Client: My target is an acyl carrier protein from Streptomycetaceae, possibly just one domain of it: MTALYEPIKTKLAQHFNIPEDTITPDTTFDELGLDSLGKVELLCVLQDELGLRIPATDALSAGDTTFGQAVATVEAAQADGSAGEAAQHGTTAPVAGA

The starting binder is an antibody Fv: VH: QVQLVQSGAEVKKPGSSVKVSCKASGGIFLRYGVSWVRQAPGQGLEWMGWIDQGRDATNYAQKFQGRVIITADESSNTAYMELNSLKSEDTAVYYCAKLFPLKNKNNPSIITYLMVIWGQGTMVTVSS VL: DIVLTQTPLSLPVSLGDQASISCRSSQSLLSSDGDNYLHWYLQKPGQSPKLLIYKASKRQSGVPDRFSGSGSGTDFTLKISRVEAEDLGVYFCSQTLNTDEITFGAGTKLELK

Where do they meet?

Consultant: On an acidic surface of helices and loops, including the target's I18 to T22 and D30 to D35. Binder residues carry HC or LC, for heavy or light chain, and are numbered sequentially along each chain; unprefixed residues are the target's. Every structure and effect here comes from computational prediction, not measurement. Each round is compared with the template, meaning the best design so far.

Client: Do F to L at HC position 29, F to N at HC position 100 and Y to F at LC position 54 give the target a stronger partner?

Consultant: No, a weaker one is predicted. HC L29 loses its hold on G33 and D35. Polar HC N100 only grazes I18, P19, T22 and L32, where the ring packed. LC F54 lacks the hydroxyl that hydrogen-bonded to the backbone of E20 and D21. Any of these could contribute.

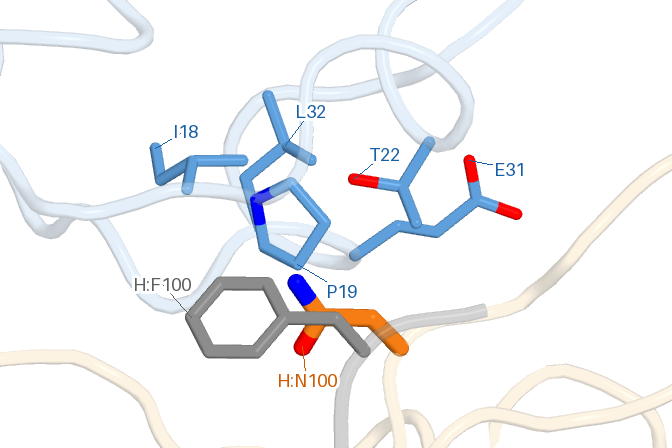
F to N at HC position 100 near I18, P19 and L32, with the old side chain gray, the new one orange and target residues blue. Each close-up shows one of several predicted models, with close polar atoms joined by dashes; the text follows the consensus of the predictions, so the two can differ.

Client: Is G to F at HC position 27 likely to gain or lose affinity?

Consultant: Likely neither. This CDR-H1 residue keeps its backbone hydrogen bond to D35 and adds packing against F16, L37, G38 and E41. The contacts don't explain why that brings no benefit, and the template stays.

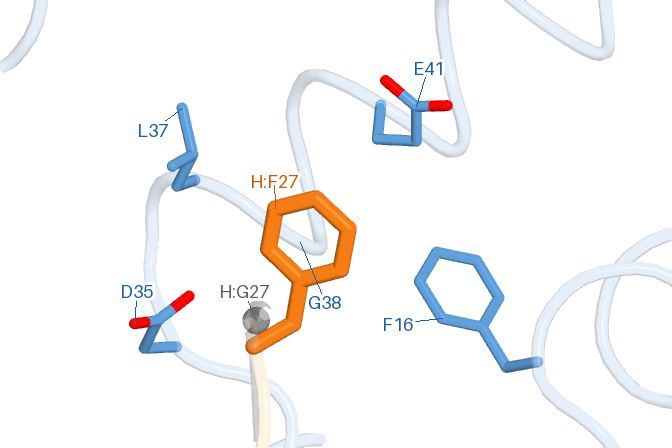
G to F at HC position 27, with F16, D35, L37, G38 and E41.

Client: Assume G to Y at HC position 54. Is binding predicted to drop?

Consultant: No, it's predicted to rise. Glycine made no lasting contact from this spot in CDR-H2, whereas tyrosine hydrogen-bonds to T28 and lies against D30 and E31. A ring with a polar tip seems well suited to this polar surface. This becomes the template.

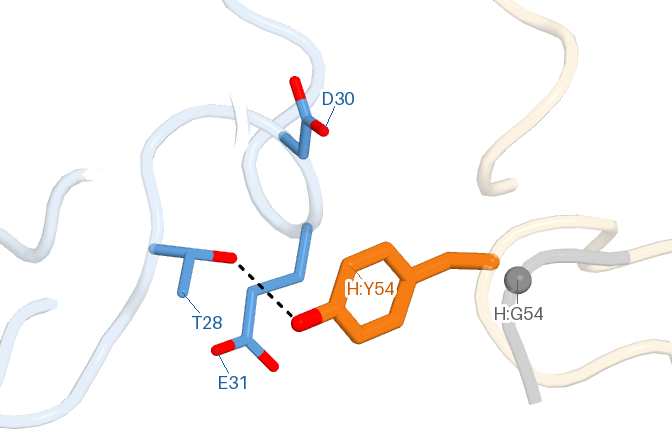
G to Y at HC position 54, with T28, D30 and E31.

Client: Could you check whether I to Q at HC position 28 makes a stronger partner?

Consultant: No, a much weaker one is predicted. The isoleucine in CDR-H1 rests against F16 and L34, while glutamine merely brushes G33. HC Y54 also loses its contacts with T28 and D30, so the hydrophobic side chain may anchor more than its own loop.

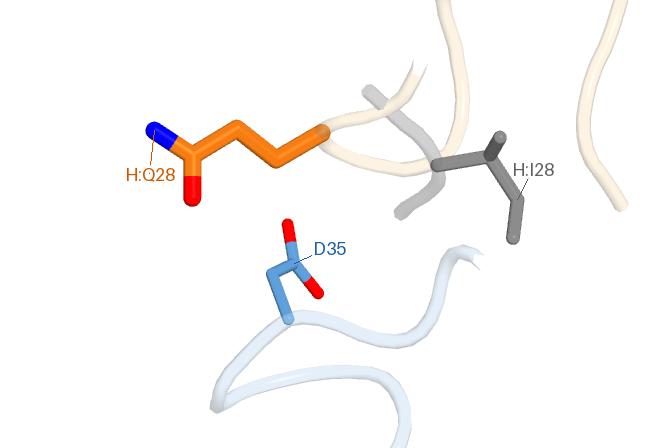
I to Q at HC position 28 near D35, with the old binder laid onto the new pose.

Client: Assess three HC swaps together: Y to K at position 54, F to Y at position 100 and L to F at position 102.

Consultant: They are likely to lose affinity. HC K54 keeps none of the tyrosine's contacts. In CDR-H3, HC Y100 retains I18 and P19 but lets go of T22 and L32, while HC F102 adds P19. The losses apparently outweigh the gains, even with a new salt bridge from HC R31 to D30.

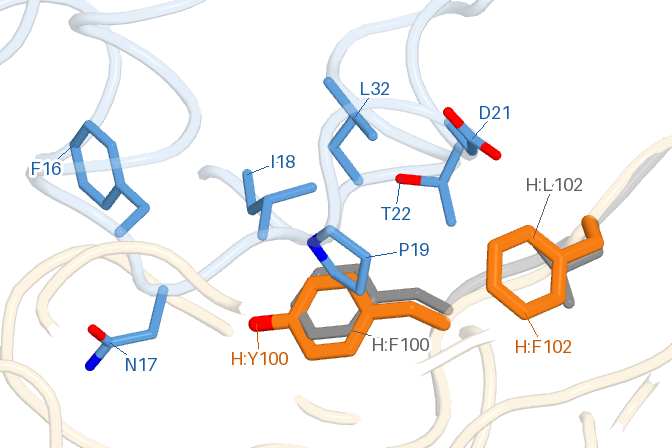
F to Y at HC position 100 and L to F at HC position 102, with I18, P19, D21, T22 and L32.

Client: With Y to G at HC position 32 and L to A at HC position 102, is binding predicted to drop?

Consultant: No, it's predicted to rise, and both swaps enter the template. The smaller residues give up packing, on D30 for HC position 32 and on D21 and T22 for HC position 102. However, HC K98 gains a hydrogen bond to the L32 backbone, and LC S61 reaches Q14. Removing bulk may let the loops settle differently, though neither swap can be credited alone.

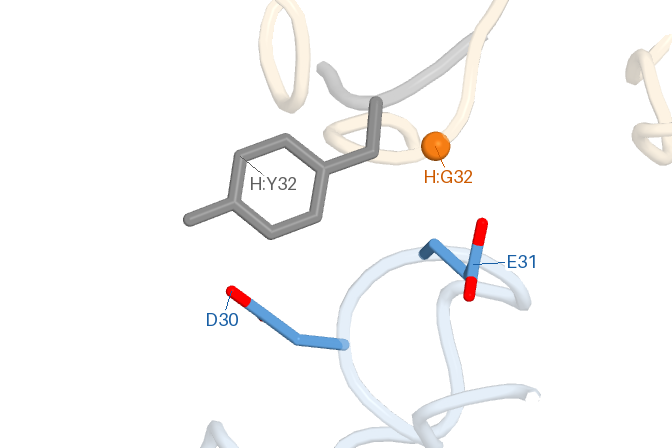
Y to G at HC position 32, with D30 and E31.

Client: Would I to K at HC position 28 and Y to V at LC position 54 give a stronger partner?

Consultant: No, a far weaker one in the prediction. HC K28 leaves F16 for D35, and the backbone hydrogen bonds from HC G27 to D35 and HC F29 to G33 disappear. LC V54, in the framework, loses the tyrosine's packing on P19 and its bonds to the target backbone. Both ends of the interface suffer.

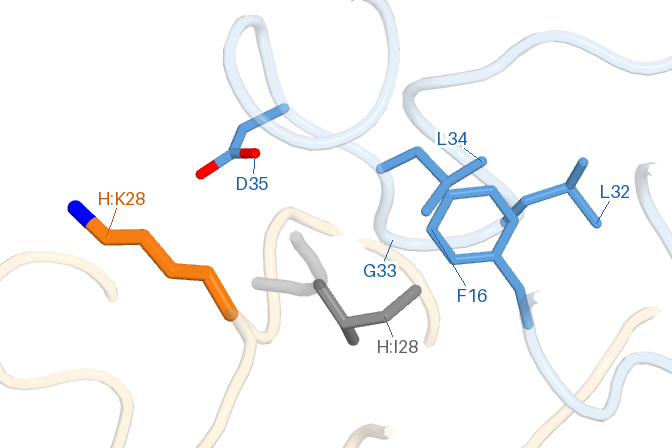
I to K at HC position 28, with F16, L34 and D35.

Client: How is affinity likely to move with F to S at HC position 29, R to K at HC position 31 and L to I at HC position 114?

Consultant: Likely upward, so all three join the template. HC S29 gives up packing on D35 but keeps the backbone bond to G33 and adds a side-chain bond to that same backbone. Glycine leaves its backbone accessible, which may suit a small hydroxyl. HC K31 preserves the salt bridge to D30, and HC I114 still sits on P19. The gain belongs to the set.

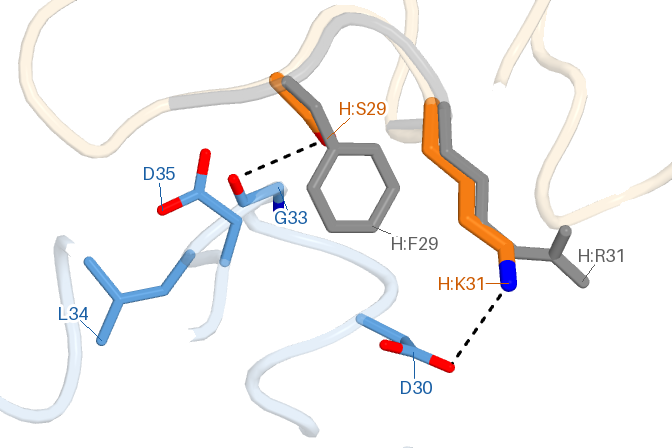
F to S at HC position 29 and R to K at HC position 31, with D30, G33, L34 and D35.

Client: Suppose we introduce F to W at HC position 100. Does predicted binding drop?

Consultant: Yes, it's predicted to drop. Tryptophan touches I18, P19 and L32 just as phenylalanine does, but HC I28 loses L34 and HC S29 loses its side-chain bond to G33. The larger ring may nudge CDR-H1 out of place.

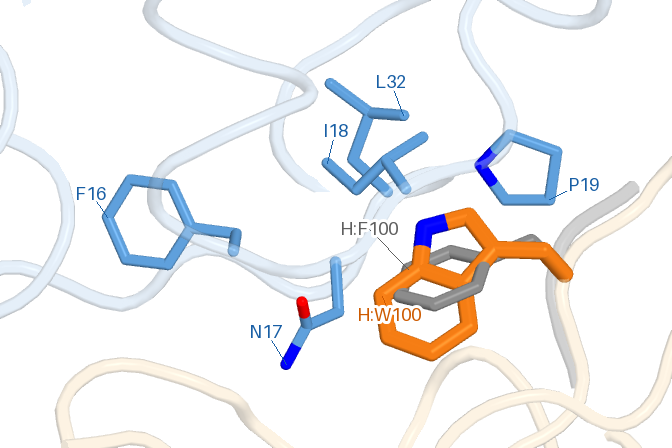
F to W at HC position 100, with I18, P19 and L32.

Client: Does F to W at HC position 100 make a stronger partner when paired with P to L at HC position 101?

Consultant: No, the predicted partner is much weaker. HC L101 touches E31 as proline did, but the same CDR-H1 contacts go, along with the bond from HC Y54 to T28. Since tryptophan alone costs less, proline's rigidity may help shape CDR-H3.

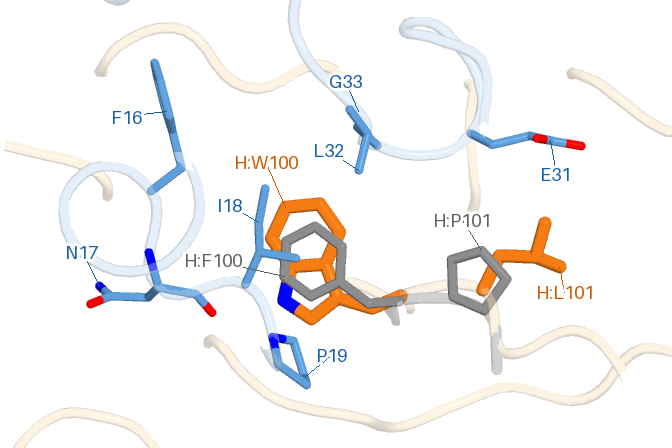
F to W at HC position 100 and P to L at HC position 101, with I18, P19, E31 and L32.

Client: Are G to P at HC position 32 and Y to I at LC position 54 likely to gain or lose affinity?

Consultant: Likely to lose a great deal. HC P32 packs against E31, which glycine only skimmed, but HC I28 comes off F16 and L34, perhaps because proline constrains the loop. LC I54 hardly reaches P19 and D21 and has no hydroxyl for the target backbone.

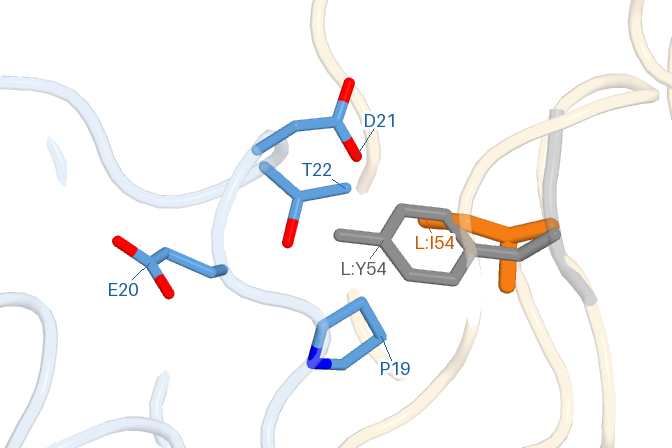
Y to I at LC position 54, with P19, E20, D21 and T22.

Client: Assume Y to K at HC position 54 and P to K at HC position 101. Is binding predicted to fall?

Consultant: Yes, sharply. HC K54 touches D30 but loses T28 and E31, and HC K101 leaves E31 and scarcely meets T22. Despite the acidic surface, neither lysine forms a salt bridge, and the one between HC K31 and D30 breaks.

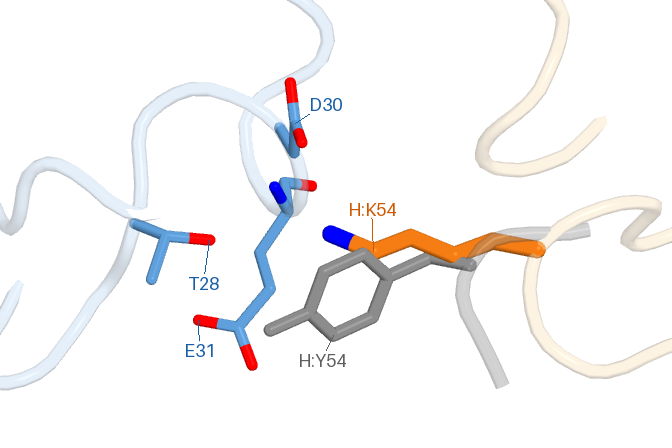
Y to K at HC position 54, with T28, D30 and E31.

Client: Could you check Y to R at HC position 54 with I to N at HC position 114? Is that a stronger partner?

Consultant: No, it's modelled as far weaker. HC R54 bridges to D30, but HC K31 loses its own bridge there and the T28 bond is gone. HC N114 still touches P19, though an amide is probably a poorer match for that nonpolar ring.

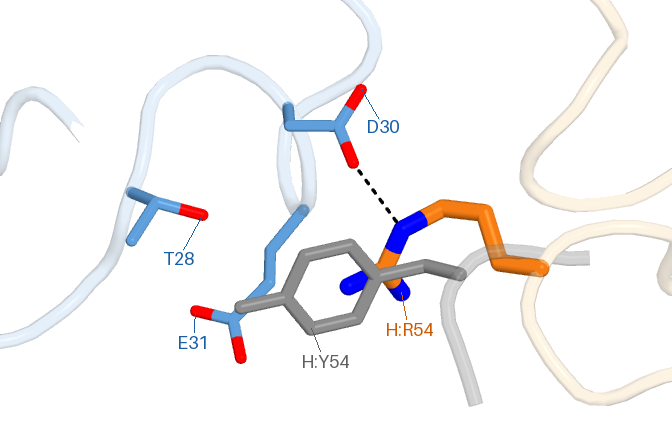
Y to R at HC position 54, with T28, D30 and E31.

Client: Assess S to Y at HC position 29, K to T at HC position 31 and Q to I at LC position 60.

Consultant: That variant is likely to lose affinity. HC Y29 trades the side-chain bond to G33 for packing on D35, and uncharged HC T31 loses D30. In CDR-L2, LC I60 lies against N17 and P19 but forfeits a hydrogen bond to the N17 backbone. The added packing seems not to repay the lost polar contacts.

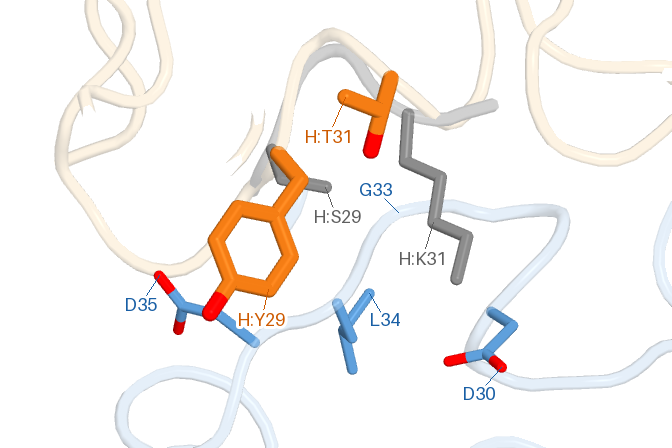
S to Y at HC position 29 and K to T at HC position 31, with D30, G33 and D35.

Client: If we introduce A to S at HC position 102 and S to Q at LC position 61, is binding predicted to drop?

Consultant: No, it's predicted to stay level. HC S102 sits more firmly against T22, and LC Q61 keeps Q14 while adding a hydrogen bond to E20. Such polar contacts may only replace ones made with water. The template is unchanged.

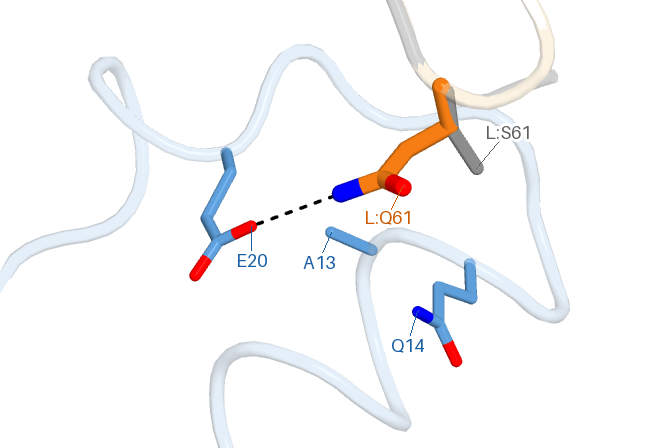
S to Q at LC position 61, with A13, Q14 and E20.

Client: Does S to N at HC position 29 give a stronger partner than the template?

Consultant: No, an equivalent one is predicted, so serine stays. Asparagine keeps the backbone bond and packing with G33 but lacks serine's side-chain bond. That extra bond therefore looks dispensable.

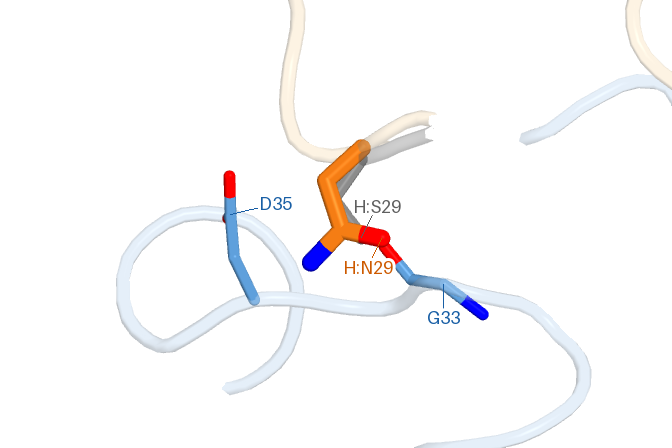
S to N at HC position 29, with G33 and D35.

Client: Is Y to K at HC position 54, on its own, likely to gain or lose affinity?

Consultant: Likely to lose it. Lysine keeps only the packing on D30, while HC K31 loses its salt bridge and HC K98 its bond to L32. Charge seems no substitute for the ring and hydroxyl. The drop is smaller than when HC P101 also becomes lysine, again suggesting that the proline matters.

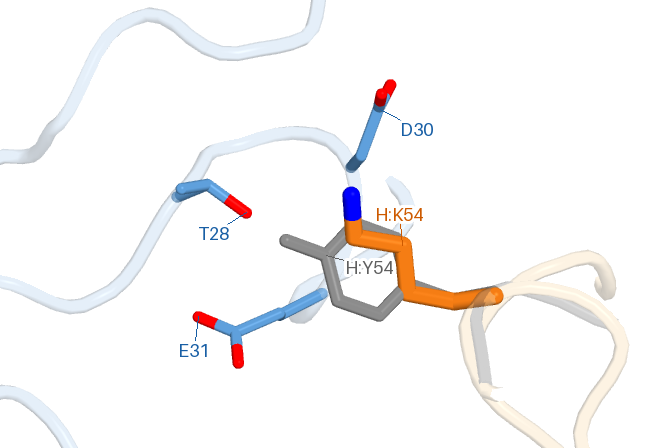
Y to K at HC position 54, with T28, D30 and E31.

Client: Assume D to S at LC position 35 and Y to F at LC position 54. Is binding predicted to drop?

Consultant: Yes, predicted to drop. LC S35, in CDR-L1, removes a negative charge near D21, which should ease repulsion. But LC F54 keeps only P19, losing the packing on D21 and the bonds to the E20 and D21 backbone. The missing hydroxyl is the likelier cause, though the swaps aren't separated.

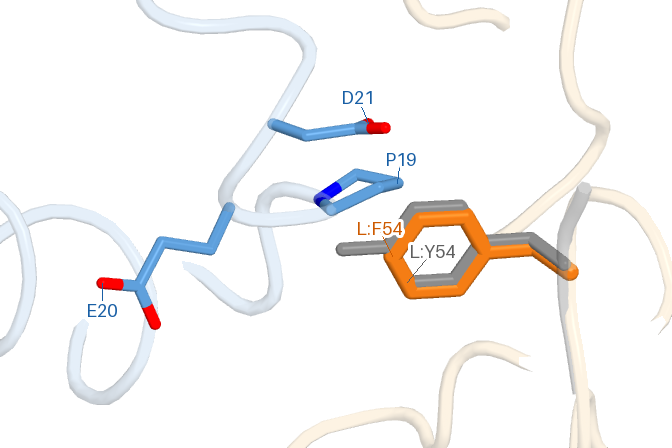
Y to F at LC position 54, with P19, E20 and D21.

Client: Which design comes out best overall?

Consultant: The template carrying HC S29, K31, G32, Y54, A102 and I114, with the LC unchanged. It is predicted to bind far better than the start, with a confidently modelled interface: VH: QVQLVQSGAEVKKPGSSVKVSCKASGGISLKGGVSWVRQAPGQGLEWMGWIDQYRDATNYAQKFQGRVIITADESSNTAYMELNSLKSEDTAVYYCAKLFPAKNKNNPSIITYIMVIWGQGTMVTVSS VL: DIVLTQTPLSLPVSLGDQASISCRSSQSLLSSDGDNYLHWYLQKPGQSPKLLIYKASKRQSGVPDRFSGSGSGTDFTLKISRVEAEDLGVYFCSQTLNTDEITFGAGTKLELK

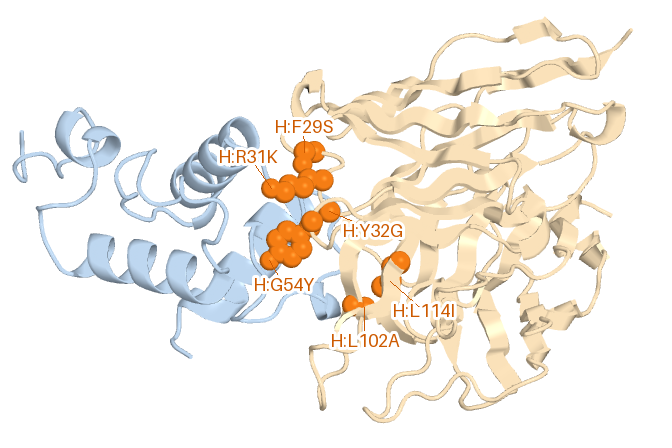
The whole final complex, with the target pale blue, the binder pale orange and side chains that differ from the start as orange spheres.

Client: So what does this target want from a binder?

Consultant: The predictions favor hydrophobic anchors surrounded by well-placed polar groups. Keep HC I28 against F16 and L34, HC F100 against I18, P19 and L32, and an aliphatic residue at HC position 114 on P19. Tyrosine is favored at HC position 54, reaching T28, and at LC position 54, reaching the E20 and D21 backbone, although the LC evidence comes only from combined swaps.

The favored design also holds CDR-H1 against the backbone of G33 and D35, with serine or asparagine at HC position 29, small residues at HC positions 32 and 102, and proline at HC position 101. Its positive charges have specific partners: HC K31 with D30, HC R55 and HC K103 with E31, and LC K55 and LC K58 with D21.

The predictions argue against polar replacements for the anchors, tryptophan at HC position 100, and trading either tyrosine or the proline for another residue tried here. Above all, avoid adding positive charge merely because the target is acidic.